The hard part of this site is that it is greasy and charged at once. The target is an OB domain-containing protein from a Candidatus Lokiarchaeota archaeon, and the surface in question is mostly its long C-terminal helix. Y95, Y96, L99, L102 and I106 offer aromatic and aliphatic surface, while K94, K98 and K103 put positive charge among them. A binder has to bury the first group without leaving the second unpaired. The binder here is a 64-residue helical miniprotein, changed one residue at a time, with each version compared against the current lead. Every pose and every verdict below was computed from predicted structures; nothing was measured at the bench.

Target sequence: MENQFAKQKVIQDITNEDVRVQVNGYIKNIQDDNAFILDDKSGELKVDLESLETPFEYEKGDLVKVIGDLRITTSGEKILNGEIILDISGLNFKYYQKLYQLKKDILQNENV

Starting binder: SEEIKKKLYDAFFIVLSEFAGEHLSDKEREEFKKMSPKGQRRYLLKFMKKNNGLPELVTEVFFN

Here is the predicted structure of the unmutated complex.
């Protein structure tokens, strides 16, 4: 499955060690059909659409999951190569963020 | 481990309780506070099933 190797991240938690991620957020800006800005309230992330495997049929304000590989430009900007985009409008995003943070805190406090 | 699973399960109910607190009236919140711990969990599970997006929350955070 494409997403079984994609680590779930919120934007503020993305580091230089992350390679393949899945990120949930709202489409904020669409830039000339080749990119958009994903906003998950923790940060903003540019999503490149060149590698997208399906037609881009989303609009500003849509809640989506983006799966793909991260790259870092020479200026240090992180860009997500959006290979798969899924409509997740049914997800309660506010409480997803809260539960994500609680899960992260629990796992970081375990000595394994 | 079973300890981690219990902590994650408890975190789930914390989130449900916060969500319920934002959507219940003051009277409903007072009635909820009078319930036993088991009654509160049962109430929150019923509340979750009636609200679109909450069952998907569990799947999204714990199984993706």
């Amino acid at each position: 499955m494409e997403n079984q190797f994609a680590k779930q991240k919120v934007i503020q938690d993305i580091t230089n060690e992350d390679v393949r991620v899945q990120v949930n957020g709202y489409i904020k800006n669409i830039q000339d059909d080749n990119a958009f800005i994903l906003d998950d309230k923790s940060g903003e992330l540019k999503v490149d659409l060149e590698s997208l495997e399906t037609p881009f049929e989303y609009e500003k304000g849509d809640l989506v999951k983006v799966i793909g590989d991260l790259r870092i430009t020479t200026s240090g900007e992180k860009i997500l190569n959006g290979e798969i985009i899924l409509d997740i409008s049914g997800l309660n995003f506010k409480y997803y963020q809260k539960l994500y943070q609680l899960k992260k805190d629990i796992l970081q406090n375990e000595n394994v | 481990s079973e300890e981690i699973k219990k902590k994650l399960y408890d975190a789930f109910f914390i989130v449900l309780s916060e969500f319920a607190g934002e959507h219940l009236s003051d009277k409903e919140r007072e009635e909820f506070k009078k319930m036993s711990p088991k009654g509160q969990r049962r109430y929150l599970l019923k509340f979750m099933k009636k609200n679109n997006g909450l069952p998907e929350l569990v799947t999204e955070v714990f199984f993706n």

### Step 1: E22Q

E22 sits toward the end of the binder's first helix. The replacement swaps its carboxylate for a neutral amide of nearly the same size. The starting design had no pose that could be trusted, so what E22 touched at this stage is unknown.

The binder bearing E22Q was predicted to stick to the target worse than the current lead, so E22 stayed. The variant had no reliable pose either. One plausible reason is the lost negative charge, since the target's helix is rich in lysine.

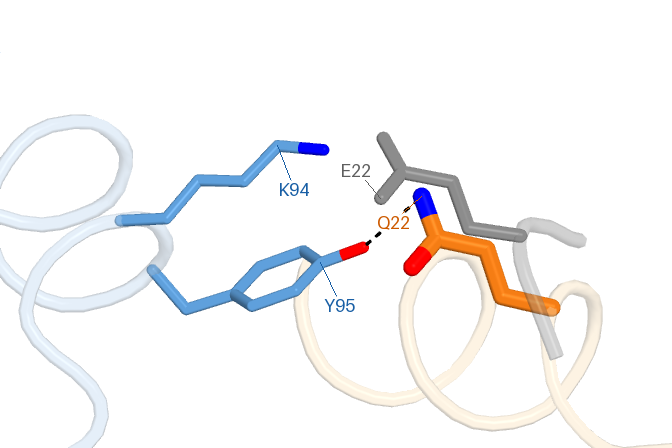
Close-up of E22Q, with the old side chain in gray, the new one in orange and the target's K94 and Y95 in blue. Throughout, dashed lines are the polar contacts of just the one model drawn; some don't hold up in repeat predictions, and the text doesn't count them.

### Step 2: L54Y

L54 lies at the start of the binder's last helix. The replacement trades a compact aliphatic side chain for a larger aromatic one with a hydroxyl. The lead was still the starting design, so no dependable contacts could be assigned to L54.

With L54Y adopted, the target was expected to be held more weakly, and the leucine was kept. Y54 came without a trustworthy pose as well. The added bulk or the polar hydroxyl may be unwelcome here, but no contacts are available to settle it.

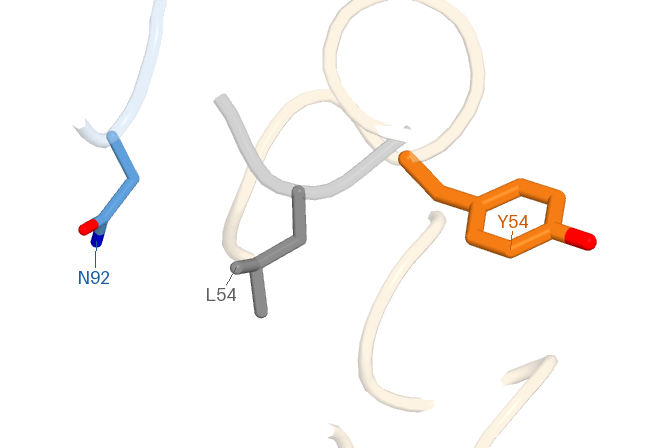
Close-up of L54Y near the target's N92.

### Step 3: I4N

I4 is near the beginning of helix 1. The replacement puts a polar amide where there was a branched hydrocarbon. The lead's placement on the target remained uncertain, and I4's partners with it.

Here's what I4N was predicted to do to this binder: it lowered affinity. The lead did not change. N4 had no dependable placement, so the likeliest explanation is a general one: asparagine gives up hydrophobic surface that isoleucine could have buried.

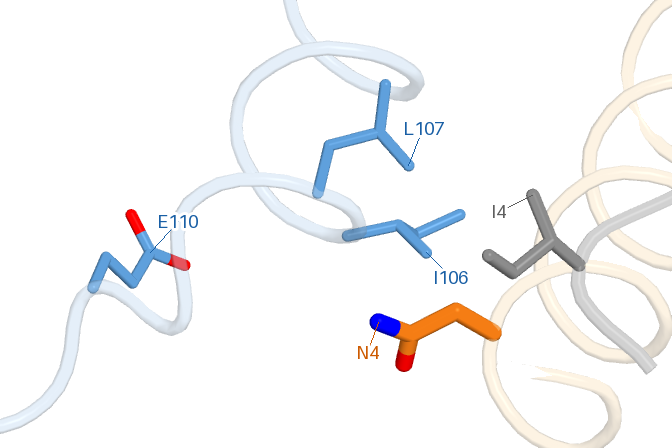
Close-up of I4N near the target's I106, L107 and E110.

### Step 4: L8F

L8 is one helical turn after I4, on the same helix. The replacement keeps the position hydrophobic but makes it larger and aromatic. As before, the lead gave no firm picture of what L8 touched.

Engagement of the target by the L8F variant was predicted to wane, and L8 was retained. The model of F8 was no more certain than the lead's. Since both side chains are greasy, size or shape is a likelier culprit than polarity, though this is only a guess.

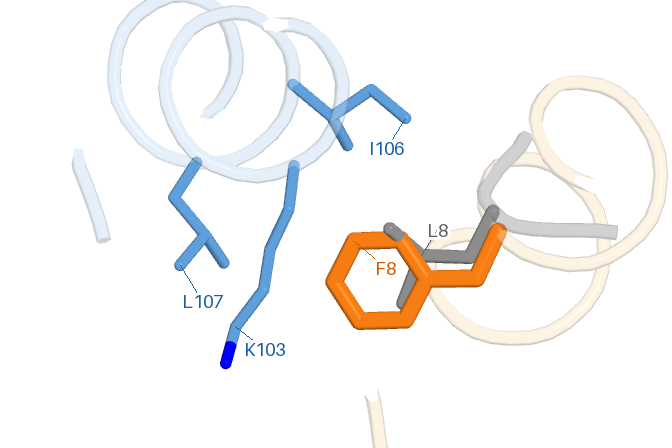
Close-up of L8F near the target's K103, I106 and L107.

### Step 5: I4F

This step returned to I4, still without a known partner on the target. Where asparagine had removed the hydrophobic character, phenylalanine keeps it and adds a flat ring.

For the I4F variant, the interface with the target was predicted to bind worse, so isoleucine stayed in place. F4 had no reliable pose. Together with I4N, this suggests that being hydrophobic is not enough at position 4, and that the ring may simply be too big.

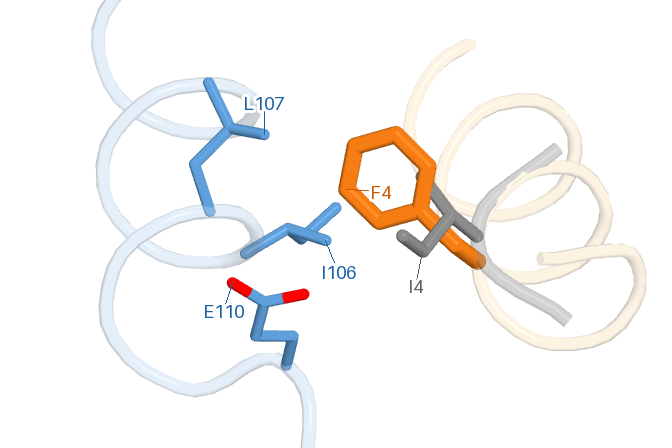
Close-up of I4F near the target's I106, L107 and E110.

### Step 6: F12Y

F12 is in the middle of helix 1. The replacement retains the aromatic ring and adds a hydroxyl. What F12 did at the interface could not be read from the lead, which still lacked a credible pose.

Following F12Y, the complex with the target was predicted to be less stable, and the lead kept F12. Y12 brought no clearer pose. A hydroxyl that has to be buried without a partner carries a cost, which may be the reason, but the model cannot confirm it.

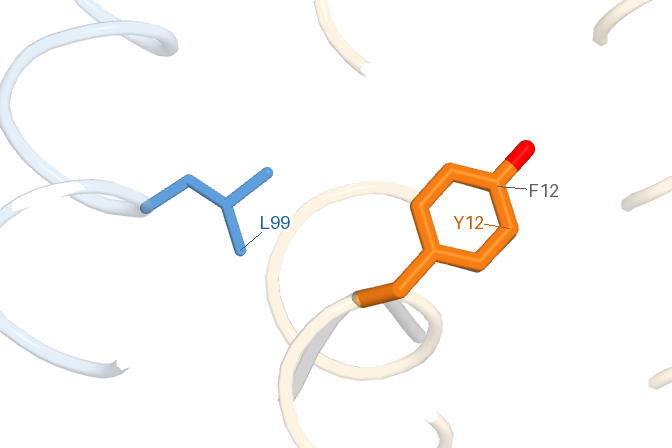
Close-up of F12Y near the target's L99.

### Step 7: A11M

A11 is next to F12 on helix 1. The replacement turns a very small side chain into a long, flexible, hydrophobic one. A11's contacts were as undefined as the rest of the lead's.

The binder bearing A11M was predicted to stick to the target worse than the current lead, so the alanine remained. M11 had no trustworthy pose. Extra hydrophobic surface did not help here, perhaps because there is little room for a longer chain.

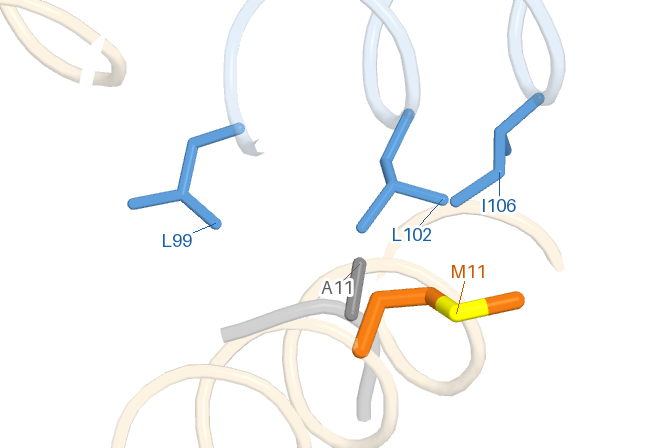
Close-up of A11M near the target's L99, L102 and I106.

### Step 8: F12L

Back at position 12, this replacement removes the aromatic ring altogether and leaves a smaller aliphatic side chain. F12 still had no contacts that could be relied on.

With F12L adopted, the target was expected to be held more tightly, and F12L became the current lead. A usable pose now appeared, in which L12 makes only slight contact with the target's L99. That touch is too small to explain the gain by itself. Leucine's smaller size may suit the position better than either phenylalanine or tyrosine.

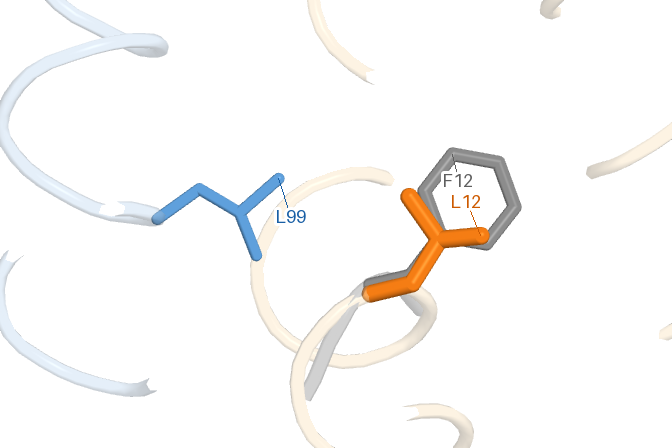
Close-up of F12L near the target's L99.

### Step 9: E56M

E56 is in the last helix, where it grazed the target's L91 in the new lead. The replacement exchanges an acid for a flexible hydrophobic side chain of similar length.

Here's what E56M was predicted to do to this binder: it kept affinity about unchanged. The lead therefore kept E56. M56 did gain contact, resting against both G90 and L91 on the target. The extra hydrophobic contact may have been offset by the loss of a charge, but the contacts alone don't show why the result was level.

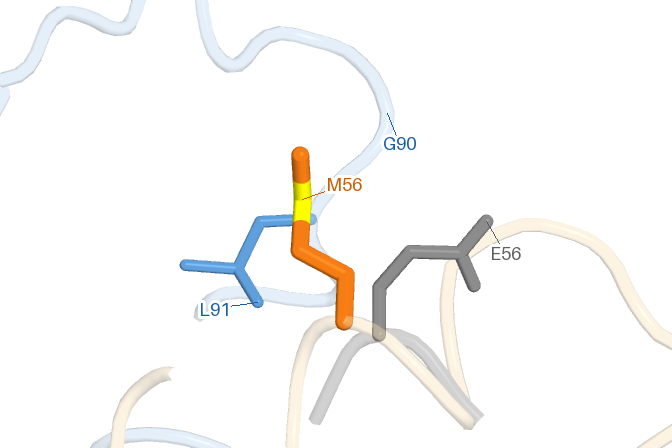
Close-up of E56M near the target's G90 and L91.

### Step 10: I4M

With a usable pose, I4 could finally be placed: in the lead it lay against the target's E110 and V112, close to the end of the chain. Methionine is also hydrophobic, but it is unbranched and more flexible.

Engagement of the target by the I4M variant was predicted to wane, and I4 was kept. The reliable pose was lost, so M4 has no contacts to report. Methionine's flexibility may cost more here than its reach returns.

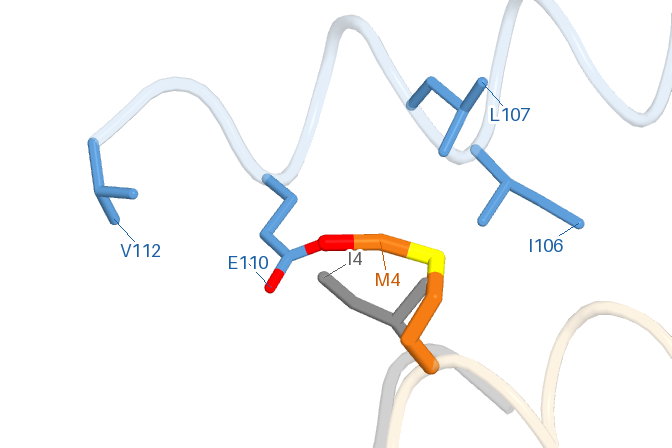
Close-up of I4M near the target's I106, L107, E110 and V112.

### Step 11: E18D

E18 is on helix 1, and in the lead it formed a salt bridge with the target's K98. Aspartate carries the same charge on a side chain one carbon shorter.

For the E18D variant, the interface with the target was predicted to bind about the same, and the lead went forward with E18. D18 made only light contact with Y95 and K98, and the salt bridge was no longer seen. The negative charge is still near K98, which may be why so little was lost.

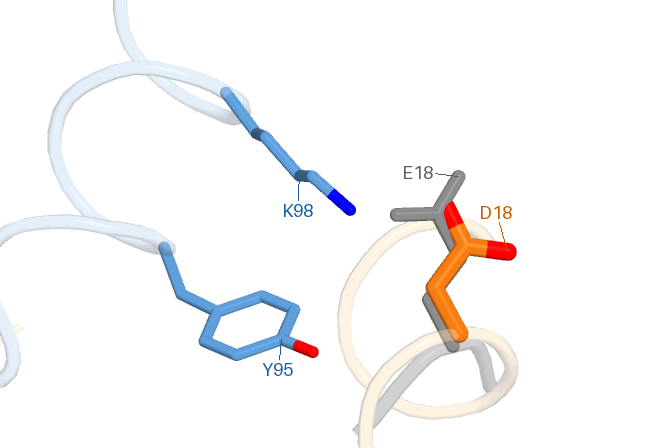
Close-up of E18D near the target's Y95 and K98.

### Step 12: E22K

E22 could now be read too. In the lead it made a salt bridge to the target's K94 and a hydrogen bond to Y95. This replacement reverses its charge.

Following E22K, the complex with the target was predicted to be far less stable, and the lead was left alone. No reliable pose survived. The inference is straightforward: a lysine facing K94 swaps attraction for repulsion.

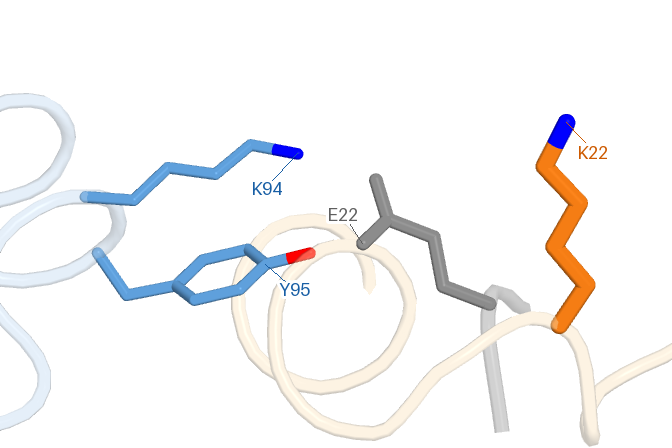
Close-up of E22K, with the variant laid onto the earlier design's pose, near the target's K94 and Y95.

### Step 13: L8I

In the lead, L8 was nestled against the target's K103 and I106. Isoleucine has the same number of carbons, but it branches closer to the backbone.

The binder bearing L8I was predicted to stick to the target worse than the current lead, so L8 stayed. The variant lost its dependable pose. Size and polarity hardly differ between the two, so the shape of the side chain is the probable reason. This fits with the larger phenylalanine also having failed to help.

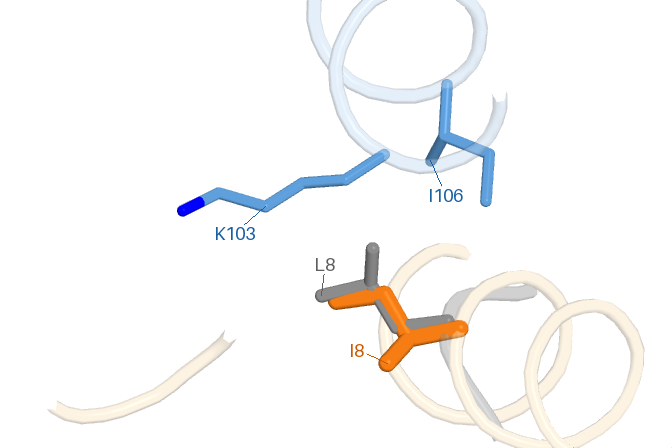
Close-up of L8I near the target's K103 and I106.

### Step 14: E22R

This step tested the other strongly basic side chain at position 22, again in place of the glutamate that paired with K94 and hydrogen-bonded to Y95.

With E22R adopted, the target was expected to be held far more weakly, and E22 was retained. As with lysine, the pose fell apart. Arginine is longer and can form more hydrogen bonds, yet it is still positive, and like charges near K94 remain the likeliest problem.

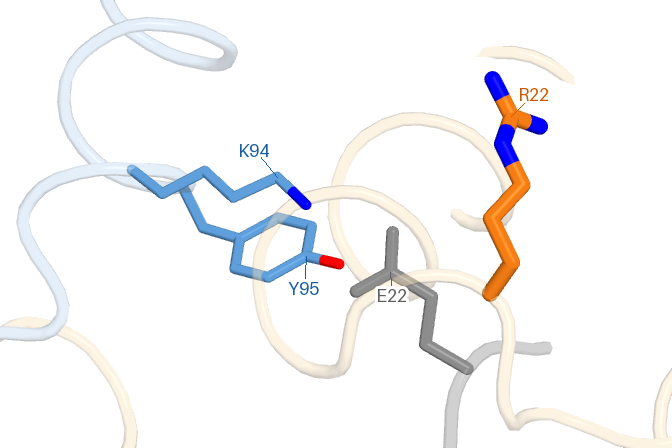
Close-up of E22R, with the variant laid onto the earlier design's pose, near the target's K94 and Y95.

### Step 15: L57V

L57 is in the last helix, and in the lead it sat against the target's Y95, Y96 and L99. Valine is also aliphatic, but one carbon smaller.

Here's what L57V was predicted to do to this binder: it raised affinity by a wide margin. It joined F12L in the current lead. V57 kept all three partners and added L91 and N92. Nearby, V61 gained contact with Y100, while E60 lost a hydrogen bond to Q8. A smaller side chain may allow a closer fit against this surface, with the added contacts outweighing the lost bond.

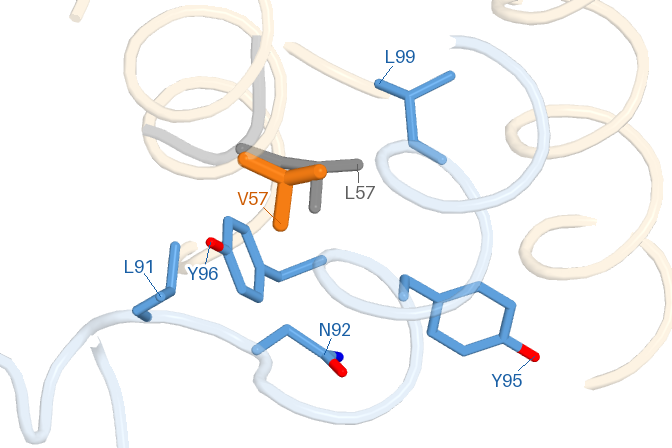
Close-up of L57V near the target's L91, N92, Y95, Y96 and L99.

### Step 16: S25P

S25 is in the loop after helix 1 and had no steady contact with the target. Proline removes a small polar side chain and restricts the backbone.

Engagement of the target by the S25P variant was predicted to intensify, and S25P was carried forward. P25 does not touch the target steadily either, so direct contacts don't explain the gain. A stiffer loop that holds the binder's own fold in shape is one possibility.

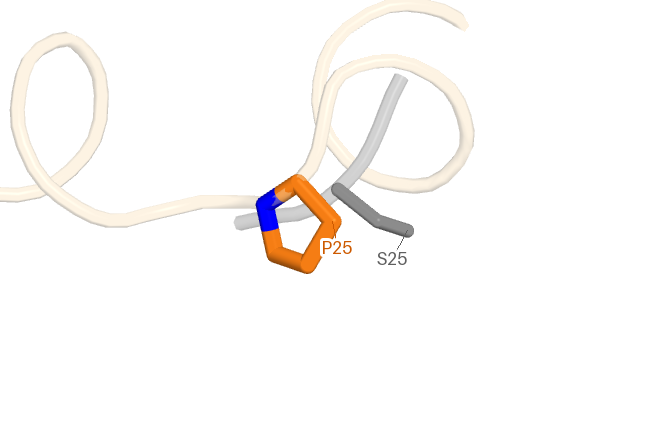
Close-up of S25P, where no target residue is close enough to be drawn.

### Step 17: F62S

F62 is near the end of the last helix, and in the lead its ring lay against the target's L99 and K103. Serine is small and polar.

For the F62S variant, the interface with the target was predicted to bind far worse, so F62 stayed. The confident pose disappeared. Serine cannot replace the hydrophobic surface that the ring was burying, which probably accounts for much of the loss.

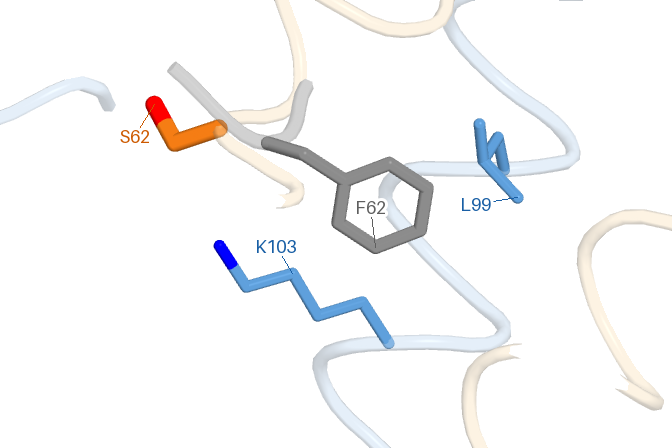
Close-up of F62S near the target's L99 and K103.

### Where it ended up

The best design overall is the starting binder with F12L/L57V/S25P. It was predicted to bind far better than the start, and with a confident interface.

Final binder: SEEIKKKLYDALFIVLSEFAGEHLPDKEREEFKKMSPKGQRRYLLKFMKKNNGLPEVVTEVFFN

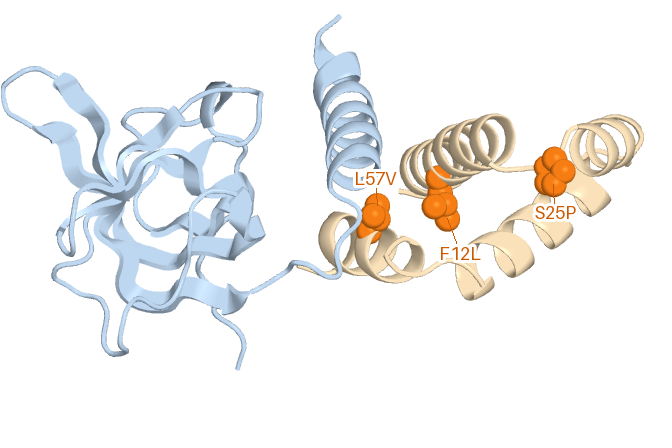
The whole final complex, with the target in pale blue, the binder in pale orange and the side chains that differ from the start as orange spheres.

### What this target wants from a binder

The predictions favor two helices laid against the target's C-terminal helix, with hydrophobic side chains in the middle and acids placed to meet the lysines.

On helix 1, L8 covers K103 and I106, and leucine was preferred to both phenylalanine and isoleucine. A11 rests on L102, and the one larger side chain tried there, methionine, did worse. Position 12 favored leucine over phenylalanine and tyrosine, though its contact with the target was slight at best. At position 4, isoleucine outdid asparagine, phenylalanine and methionine, yet it makes no listed contact in the final model, so its role is less certain.

On the last helix, V57 is the center of the contact with L91, N92, Y95, Y96 and L99, and valine was strongly preferred to leucine. F62 supplies a ring against L99 and K103 that serine could not replace. L54 was favored over tyrosine. V61 and E60 also make several contacts in the final model, but neither was varied, so their importance is untested.

For charge, the clearest message is to keep an acid at position 22, facing K94 and Y95. The neutral glutamine was predicted to be worse, and lysine and arginine far worse. Position 18, near K98, accepted either acid. Position 56 is forgiving, with glutamate and methionine about level.

So the things to avoid are positive charge facing K94, small polar groups where the binder should cover L99, and the assumption that a bigger hydrophobic side chain is a better one. S25P adds a reminder that a residue away from the interface can matter too, even when the contacts don't say why.